# Side-chain replacements in a minibinder against a BlaI/MecI/CopY family regulator

The target was a bacterial transcriptional regulator of the BlaI/MecI/CopY family.

Target sequence: MDKNVPELSKSEYDILRILWKQGELTVREVHDSLKGTRKWAYSTTKTMMDRMARKKYLERRPFHRIYLYKPLISKPQGIMKWVEFFADRVLEMDISSTVALFGKTDSLNSEEIEELIRLLETSGNNKDK

Starting binder sequence: MTKEEKLKLIISLSDEIIEELKKSNMDPKQAEYITGFAEFLVDLGKHNPEDRDMFIIMLEASLKVAKQ

Computed backbone of the complex, before any changes:
Amino acid sequence: MDKNVPELSKSEYDILRILWKQGELTVREVHDSLKGTRKWAYSTTKTMMDRMARKKYLERRPFHRIYLYKPLISKPQGIMKWVEFFADRVLEMDISSTVALFGKTDSLNSEEIEELIRLLETSGNNKDK
Amino acid sequence: MTKEEKLKLIISLSDEIIEELKKSNMDPKQAEYITGFAEFLVDLGKHNPEDRDMFIIMLEASLKVAKQ
């Protein structure tokens, strides 16, 4: 059975959403924002954010004696990683029709929807494996 | 809808998807993907209140496929 999962995990999305909303933050600031919704140890948050920096989802930069993190992928870029899986495996539907579903949501503004469409065109969706 | 009501809907849609898949003759691989993705979206919805509309849309589309 195929064990493929969306390229962007639930936990990675949670961290990115905080950073997309609040900007560049420390691990402590992200961790404190997660406490209302997830019951993670600080070390778990730190490990995940450092892994995400190695994956180039985040940029980690030194600032004095601490690190600051900012997102390197946009919300549409993160969502596109789910849309590819969703269209192909769940809906068995073409990606452009799947992207059109998001035109009805308040979760994305019009610029973000336009970026999602551009990512679809740039990713070469008609070159699907 | 309030954010709380949206979460209840997300959970309800996921439960409905699972029930429909039990009755379906769908390809088992696709059913496994739909179930896994529904569970994925429930967890995201619990932790990301601002995105619940997006997750609802995906779950509604998944339910439509589950009912085919």

All structures were predictions, and the binding outcomes were computed from them rather than measured.

(1) A61D replaced an alanine in binder helix 3 that grazed target F86, L91 and L101. Relative to the starting design, it made the binder a far poorer predicted binder of the target. The variant could not be placed on the target reliably. A carboxylate among these nonpolar side chains would probably lose its water without gaining a polar partner.

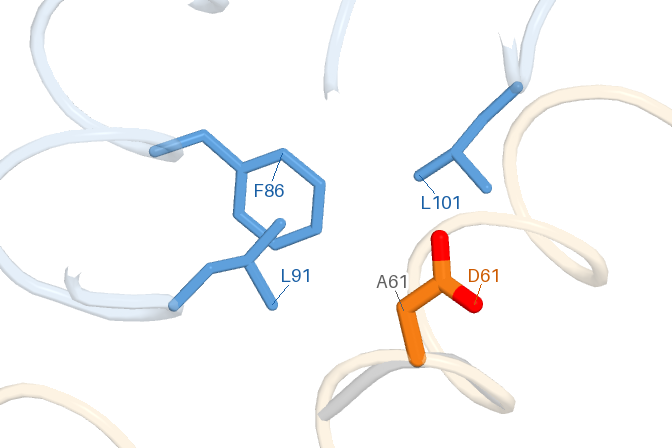
A61D overlaid on the earlier design's pose, with the old side chain in gray, the new one in orange and target F86, L91 and L101 in blue. Dashes in these pictures mark polar contacts in a single prediction; the text follows the consensus of the predictions, so the two can differ.

(2) L44A shortened a leucine in binder helix 2 that lay against target K10, Y13 and W82. For this replacement, predicted binding to the target was lower. No dependable model of the complex emerged, but alanine was probably too small to cover the aromatic surface that leucine had reached.

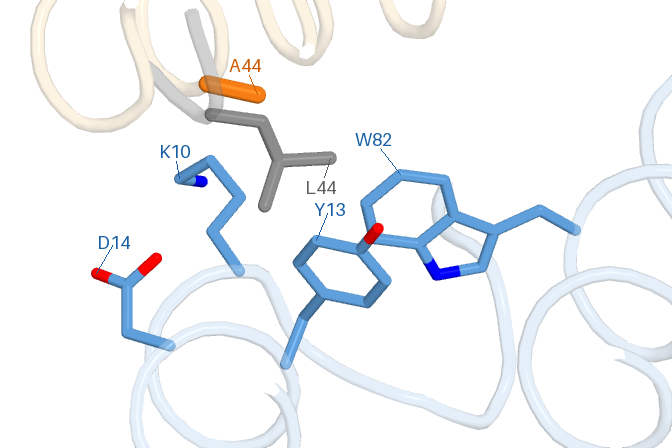
L44A beside target K10, Y13, D14 and W82.

(3) E32Q/D43L removed acidic groups from binder helix 2. E32 had no consistent partner on the target, whereas D43 rested against target K10 and formed a salt bridge with R38. If these replacements were made, binding would be expected to suffer. The bound arrangement was uncertain. Leucine may have suited the basic surroundings poorly, although neither replacement was tested alone.

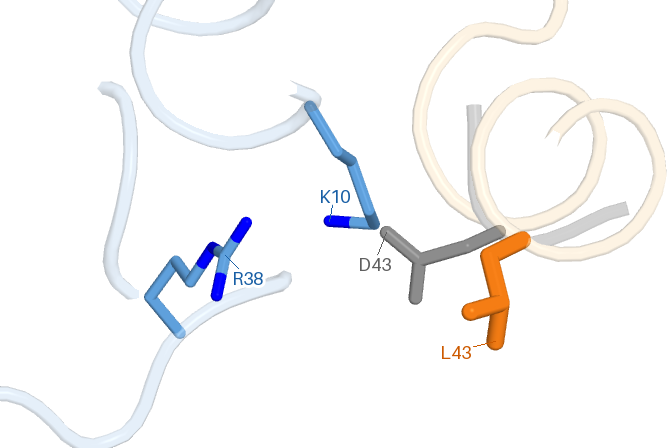
D43L with target K10 and R38.

(4) H47K altered the end of binder helix 2, where histidine contacted target T37 and R38, hydrogen bonding to the T37 backbone and to R38. Modelled binding after this replacement deteriorated. The lysine still touched target R38 but brought a like charge close to it, and the salt bridge from binder D43 to that arginine disappeared. Repulsion was the likely cause.

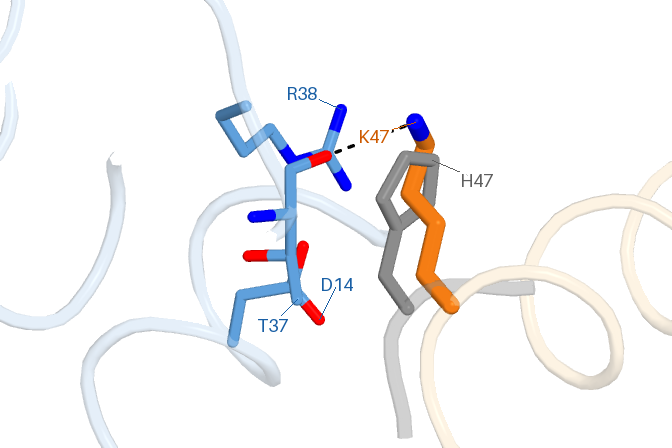
H47K near target D14, T37 and R38.

(5) L44F/E50L changed the binder leucine seated on target K10, Y13 and W82, together with a helix 3 glutamate that only brushed target R17 and S107. Predicted binding was far worse than that of the best design so far, still the starting sequence. The new contacts could not be assigned. Phenylalanine may have crowded a site that fitted leucine, but E50L could also have contributed.

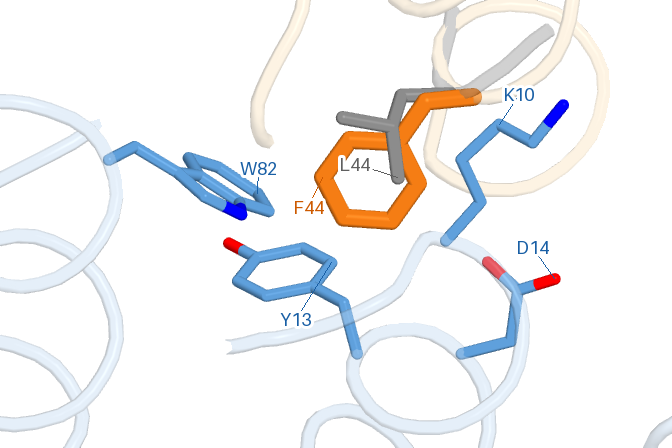
L44F superimposed on the earlier design's pose, with target K10, Y13, D14 and W82.

(6) D43E lengthened the binder aspartate that touched target K10 and paired with R38. Relative to the best design so far, the variant was predicted to be a roughly equivalent binder, and it was not adopted. Glutamate kept the contact with target K10 but not the salt bridge, and binder H47 no longer lay against target R38. That salt bridge therefore seemed dispensable, at least while the position remained acidic.

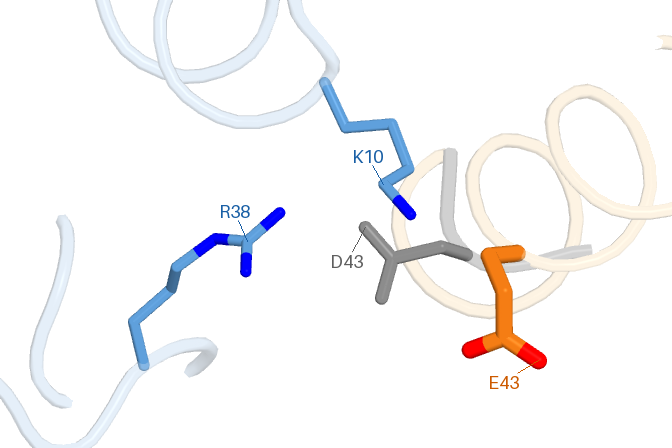
D43E alongside target K10 and R38.

(7) F55N/I57E put polar side chains into binder helix 3, where F55 had met target W82 and I57 had met target L101 and T105. For this pair, computed binding was much lower. The prediction gave no trustworthy binding mode. Loss of nonpolar contact along the helix was a plausible explanation, though the share of each replacement was unknown.

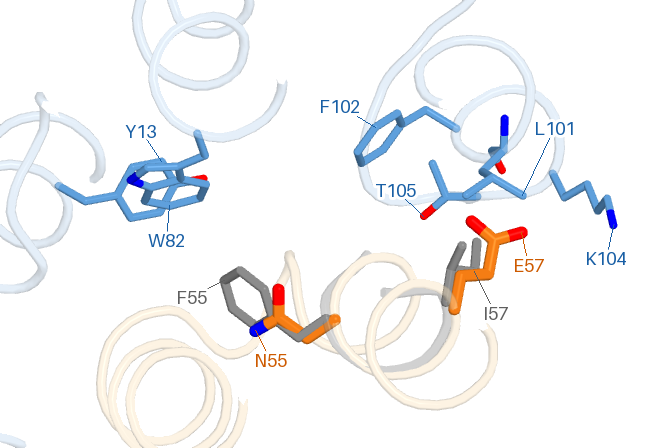
F55N/I57E overlaid on the earlier design's pose, with target residues including W82, L101, F102 and T105.

(8) I34L/D51N combined two conservative replacements. I34 in binder helix 2 touched target V90, while D51 in helix 3 hydrogen bonded to target Y13 and formed a salt bridge with K75. If both were made, binding would be expected to be severely compromised. No reliable complex was obtained. Neutral asparagine cannot form a salt bridge, and leucine branches differently from isoleucine, so either change could have been responsible.

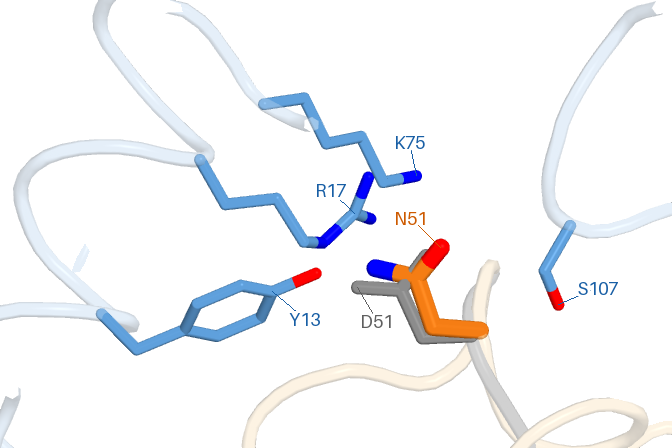
D51N placed on the earlier design's pose, near target Y13, R17, K75 and S107.

(9) E32D/N48E shortened binder E32, which lacked a stable target contact, and added a charge to the loop between helices 2 and 3. There, binder N48 had leaned on target Y13 and hydrogen bonded to D14 and R17. Predicted binding after these replacements deteriorated sharply. The binder's placement was unresolved. Repulsion between the new glutamate and target D14 was possible, but an effect of E32D on the helix could not be excluded.

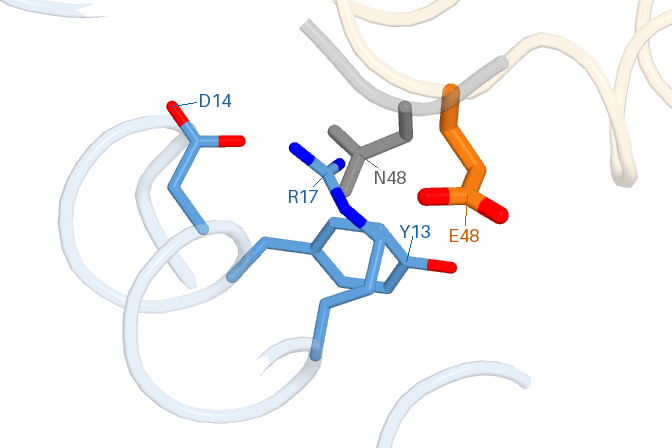
N48E with target Y13, D14 and R17.

(10) M58V replaced a methionine in binder helix 3 that nestled against target F86 and F102. Modelled binding was worse than that of the best design so far. The model was too uncertain to show new contacts. Valine, being short and branched near the backbone, probably could not reach the aromatic rings as methionine had.

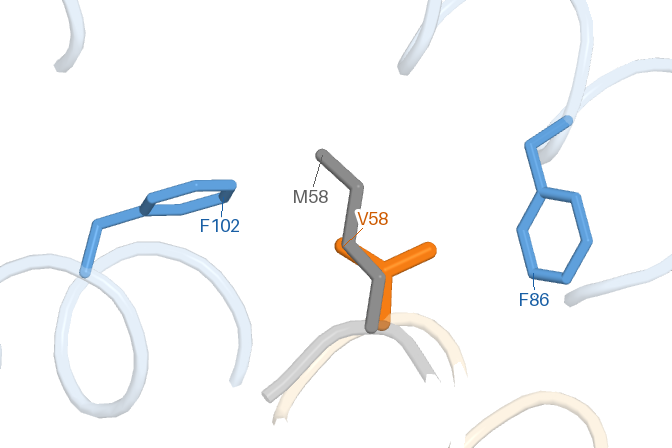
M58V beside target F86 and F102.

(11) M58L put leucine in place of the same methionine, next to target F86 and F102. Relative to the best design so far, it gave a binder of about equal predicted strength, and methionine was retained. Leucine kept only the F102 contact. Binder M54, I57 and A61 gained contacts with target S107, F102 and T98, respectively, while binder H47, D51 and V65 lost their packing against target R38, Y13 and L91. Leucine, longer than valine, apparently filled enough of the site for these shifts to balance.

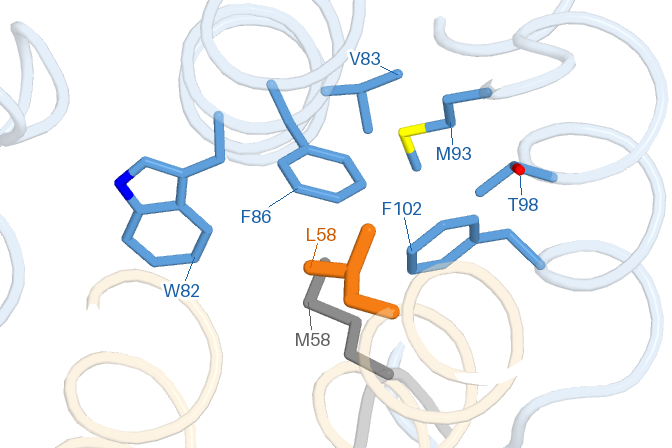
M58L among target W82, V83, F86, M93, T98 and F102.

(12) F40N/E50N replaced a ring in binder helix 2 that contacted target P6, S9, K10 and W82, and the glutamate that skimmed target R17 and S107. For this variant, predicted binding was far lower. No well-defined complex resulted. Removal of the large ring seemed the likelier cause, given the glutamate's marginal role, but the two effects were not separated.

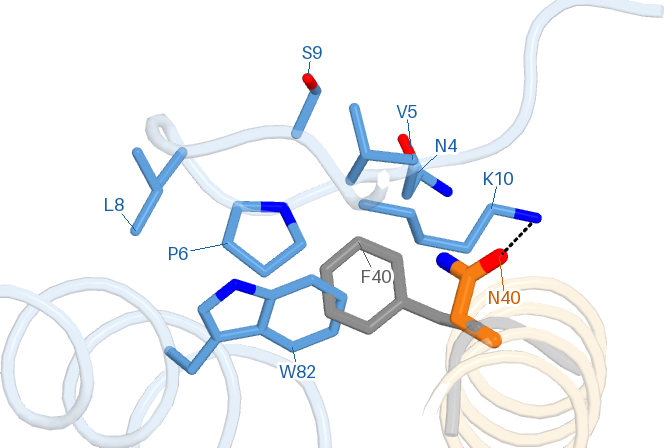
F40N with target residues including P6, S9, K10 and W82.

(13) Y33F/A61P changed a tyrosine in binder helix 2 that lay along target R89 and hydrogen bonded to it, and the alanine close to target F86, L91 and L101. If these replacements were made, binding would be expected to weaken. Phenylalanine touched target R89 and V90 without the hydrogen bond, and proline touched target L91. The missing hydroxyl, proline's tendency to distort helices, or both could have accounted for the result.

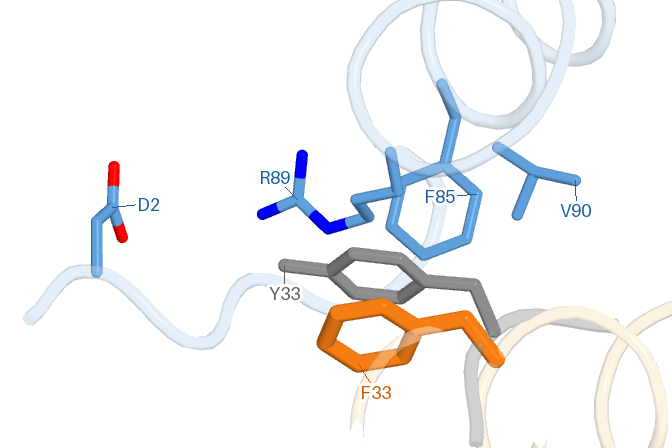
Y33F near target D2, F85, R89 and V90.

(14) H47D/N48H changed neighbouring binder residues, the histidine that engaged target T37 and R38 and the asparagine that engaged target Y13, D14 and R17. Predicted binding after these replacements improved greatly, and the variant became the best design so far. Binder D47 touched target T37 and formed a salt bridge with K10, despite lying near the like charge of target D14. Binder H48 lay against target Y13, D14 and R17 and kept the hydrogen bond to D14. The new ion pair and the broader ring may have outweighed the loss of binder D43's salt bridge to target R38 and of binder D51's packing against target Y13. Neither replacement could be credited alone.

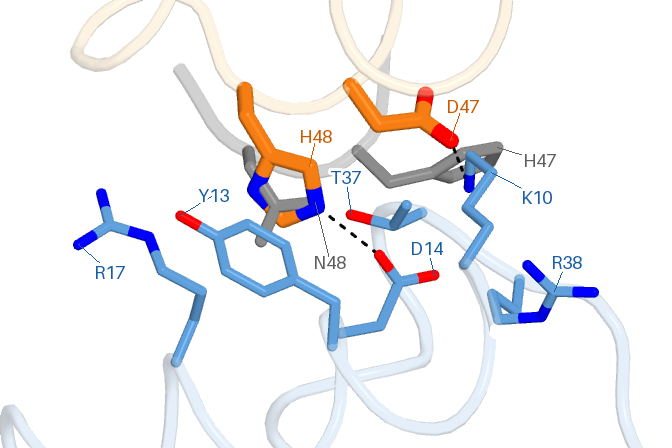
H47D/N48H with target K10, Y13, D14, R17, T37 and R38.

(15) F37Y, made on the H47D/N48H design, added a hydroxyl to a ring in binder helix 2 that rested on target F86. Computed binding was worse than that of the best design so far. Tyrosine kept the same contact, so the contacts did not explain the decline. Burying a hydroxyl in nonpolar surroundings may have been costly.

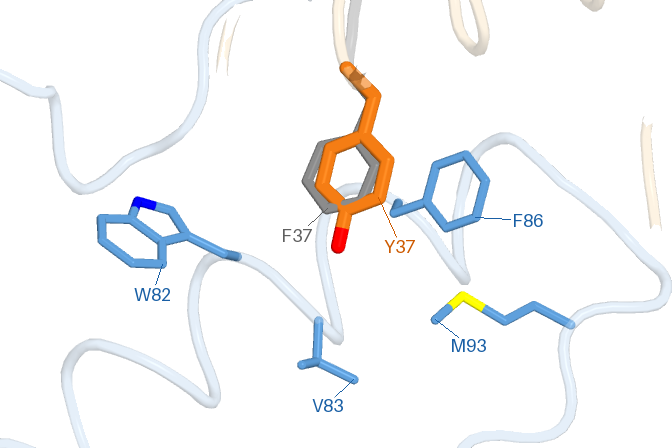
F37Y among target W82, V83, F86 and M93.

(16) Q30H replaced a glutamine in binder helix 2 that, in the H47D/N48H design, made only glancing contact with target R89, V90, L91 and E92. Relative to that design, the variant was a far better predicted binder, and it was carried forward. Histidine hydrogen bonded to the backbone of target R89 and V90 and lay against E92. Binder D51 and A61 settled onto target Y13 and F86, respectively, while binder M54 left target F102. The more rigid ring probably anchored this end of the helix better than flexible glutamine had.

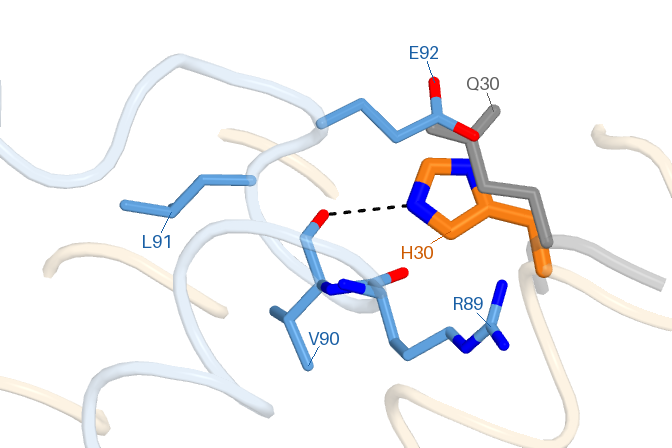
Q30H beside target R89, V90, L91 and E92.

(17) S62M, made on the Q30H/H47D/N48H design, enlarged a serine in binder helix 3 that scarcely reached target F86 and V90. For this replacement, modelled binding was lower. Methionine contacted both residues, and binder M54 and I57 gained contacts around target F102 and T105. However, binder H30 lost its hydrogen bond to the target R89 backbone, and binder A61 lost its seat on target F86. The added bulk may have displaced interactions worth more than those it created.

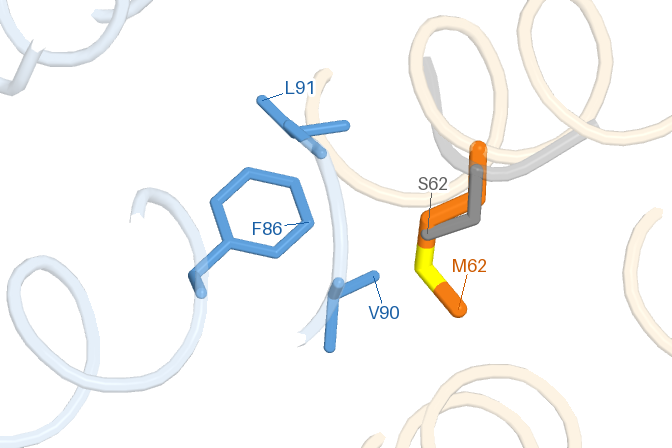
S62M with target F86, V90 and L91.

(18) F40R/M58W exchanged the binder phenylalanine lying on target P6, S9, K10 and W82, and the methionine adjoining target F86 and F102. If both replacements were made, binding would be expected to fall steeply. Arginine only grazed target E7 and W82, whereas tryptophan spread across target W82, V83, F86 and F102. Binder I57 gained a contact with target T105, but binder Y33, F37 and D51 lost contacts with target N4, P6 and S107, respectively. Vacating the phenylalanine's site probably hurt, although the bulky tryptophan may also have shifted the binder.

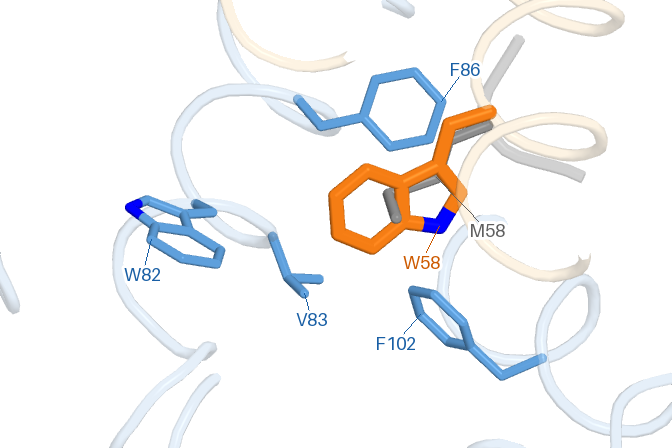
M58W among target W82, V83, F86 and F102.

The best design overall carried Q30H/H47D/N48H. It was predicted to bind far better than the starting design, and its interface was modelled with confidence.

Final binder sequence: MTKEEKLKLIISLSDEIIEELKKSNMDPKHAEYITGFAEFLVDLGKDHPEDRDMFIIMLEASLKVAKQ

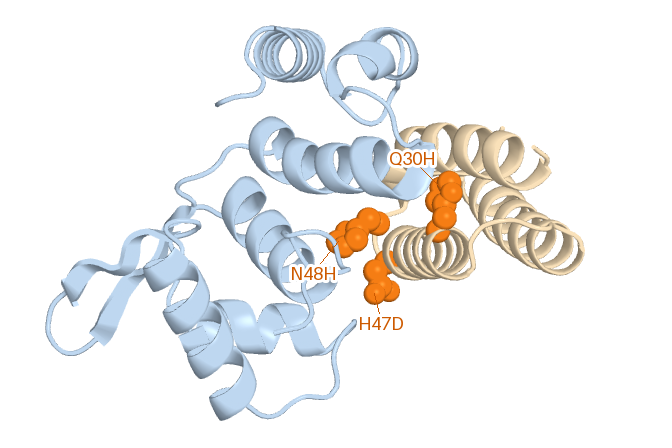
The final complex, with the target in pale blue, the binder in pale orange and the Q30H/H47D/N48H side chains as orange spheres.

The predictions favored a nonpolar face on binder helices 2 and 3 covering target W82, F85, F86, V90 and F102. Single replacements supported phenylalanine over tyrosine at binder position 37, leucine over alanine at 44, methionine or leucine over valine at 58, and small uncharged residues at 61 and 62. Paired replacements gave less direct support for keeping binder Y33, I34, F40, F55 and I57.

Around that face, the predictions favored polar groups matched to their neighbours: histidine at binder position 30 against the backbone of target R89 and V90, and aspartate at 47 with histidine at 48 against target K10, Y13, D14 and R17. Either acid served at binder position 43, and the best design kept D51 beside target R17 and K75. The changes to avoid were charged or polar groups within the nonpolar face, shortening of its central side chains, a positive charge beside target R38, and extra bulk at binder position 62, where new contacts came with weaker predicted binding.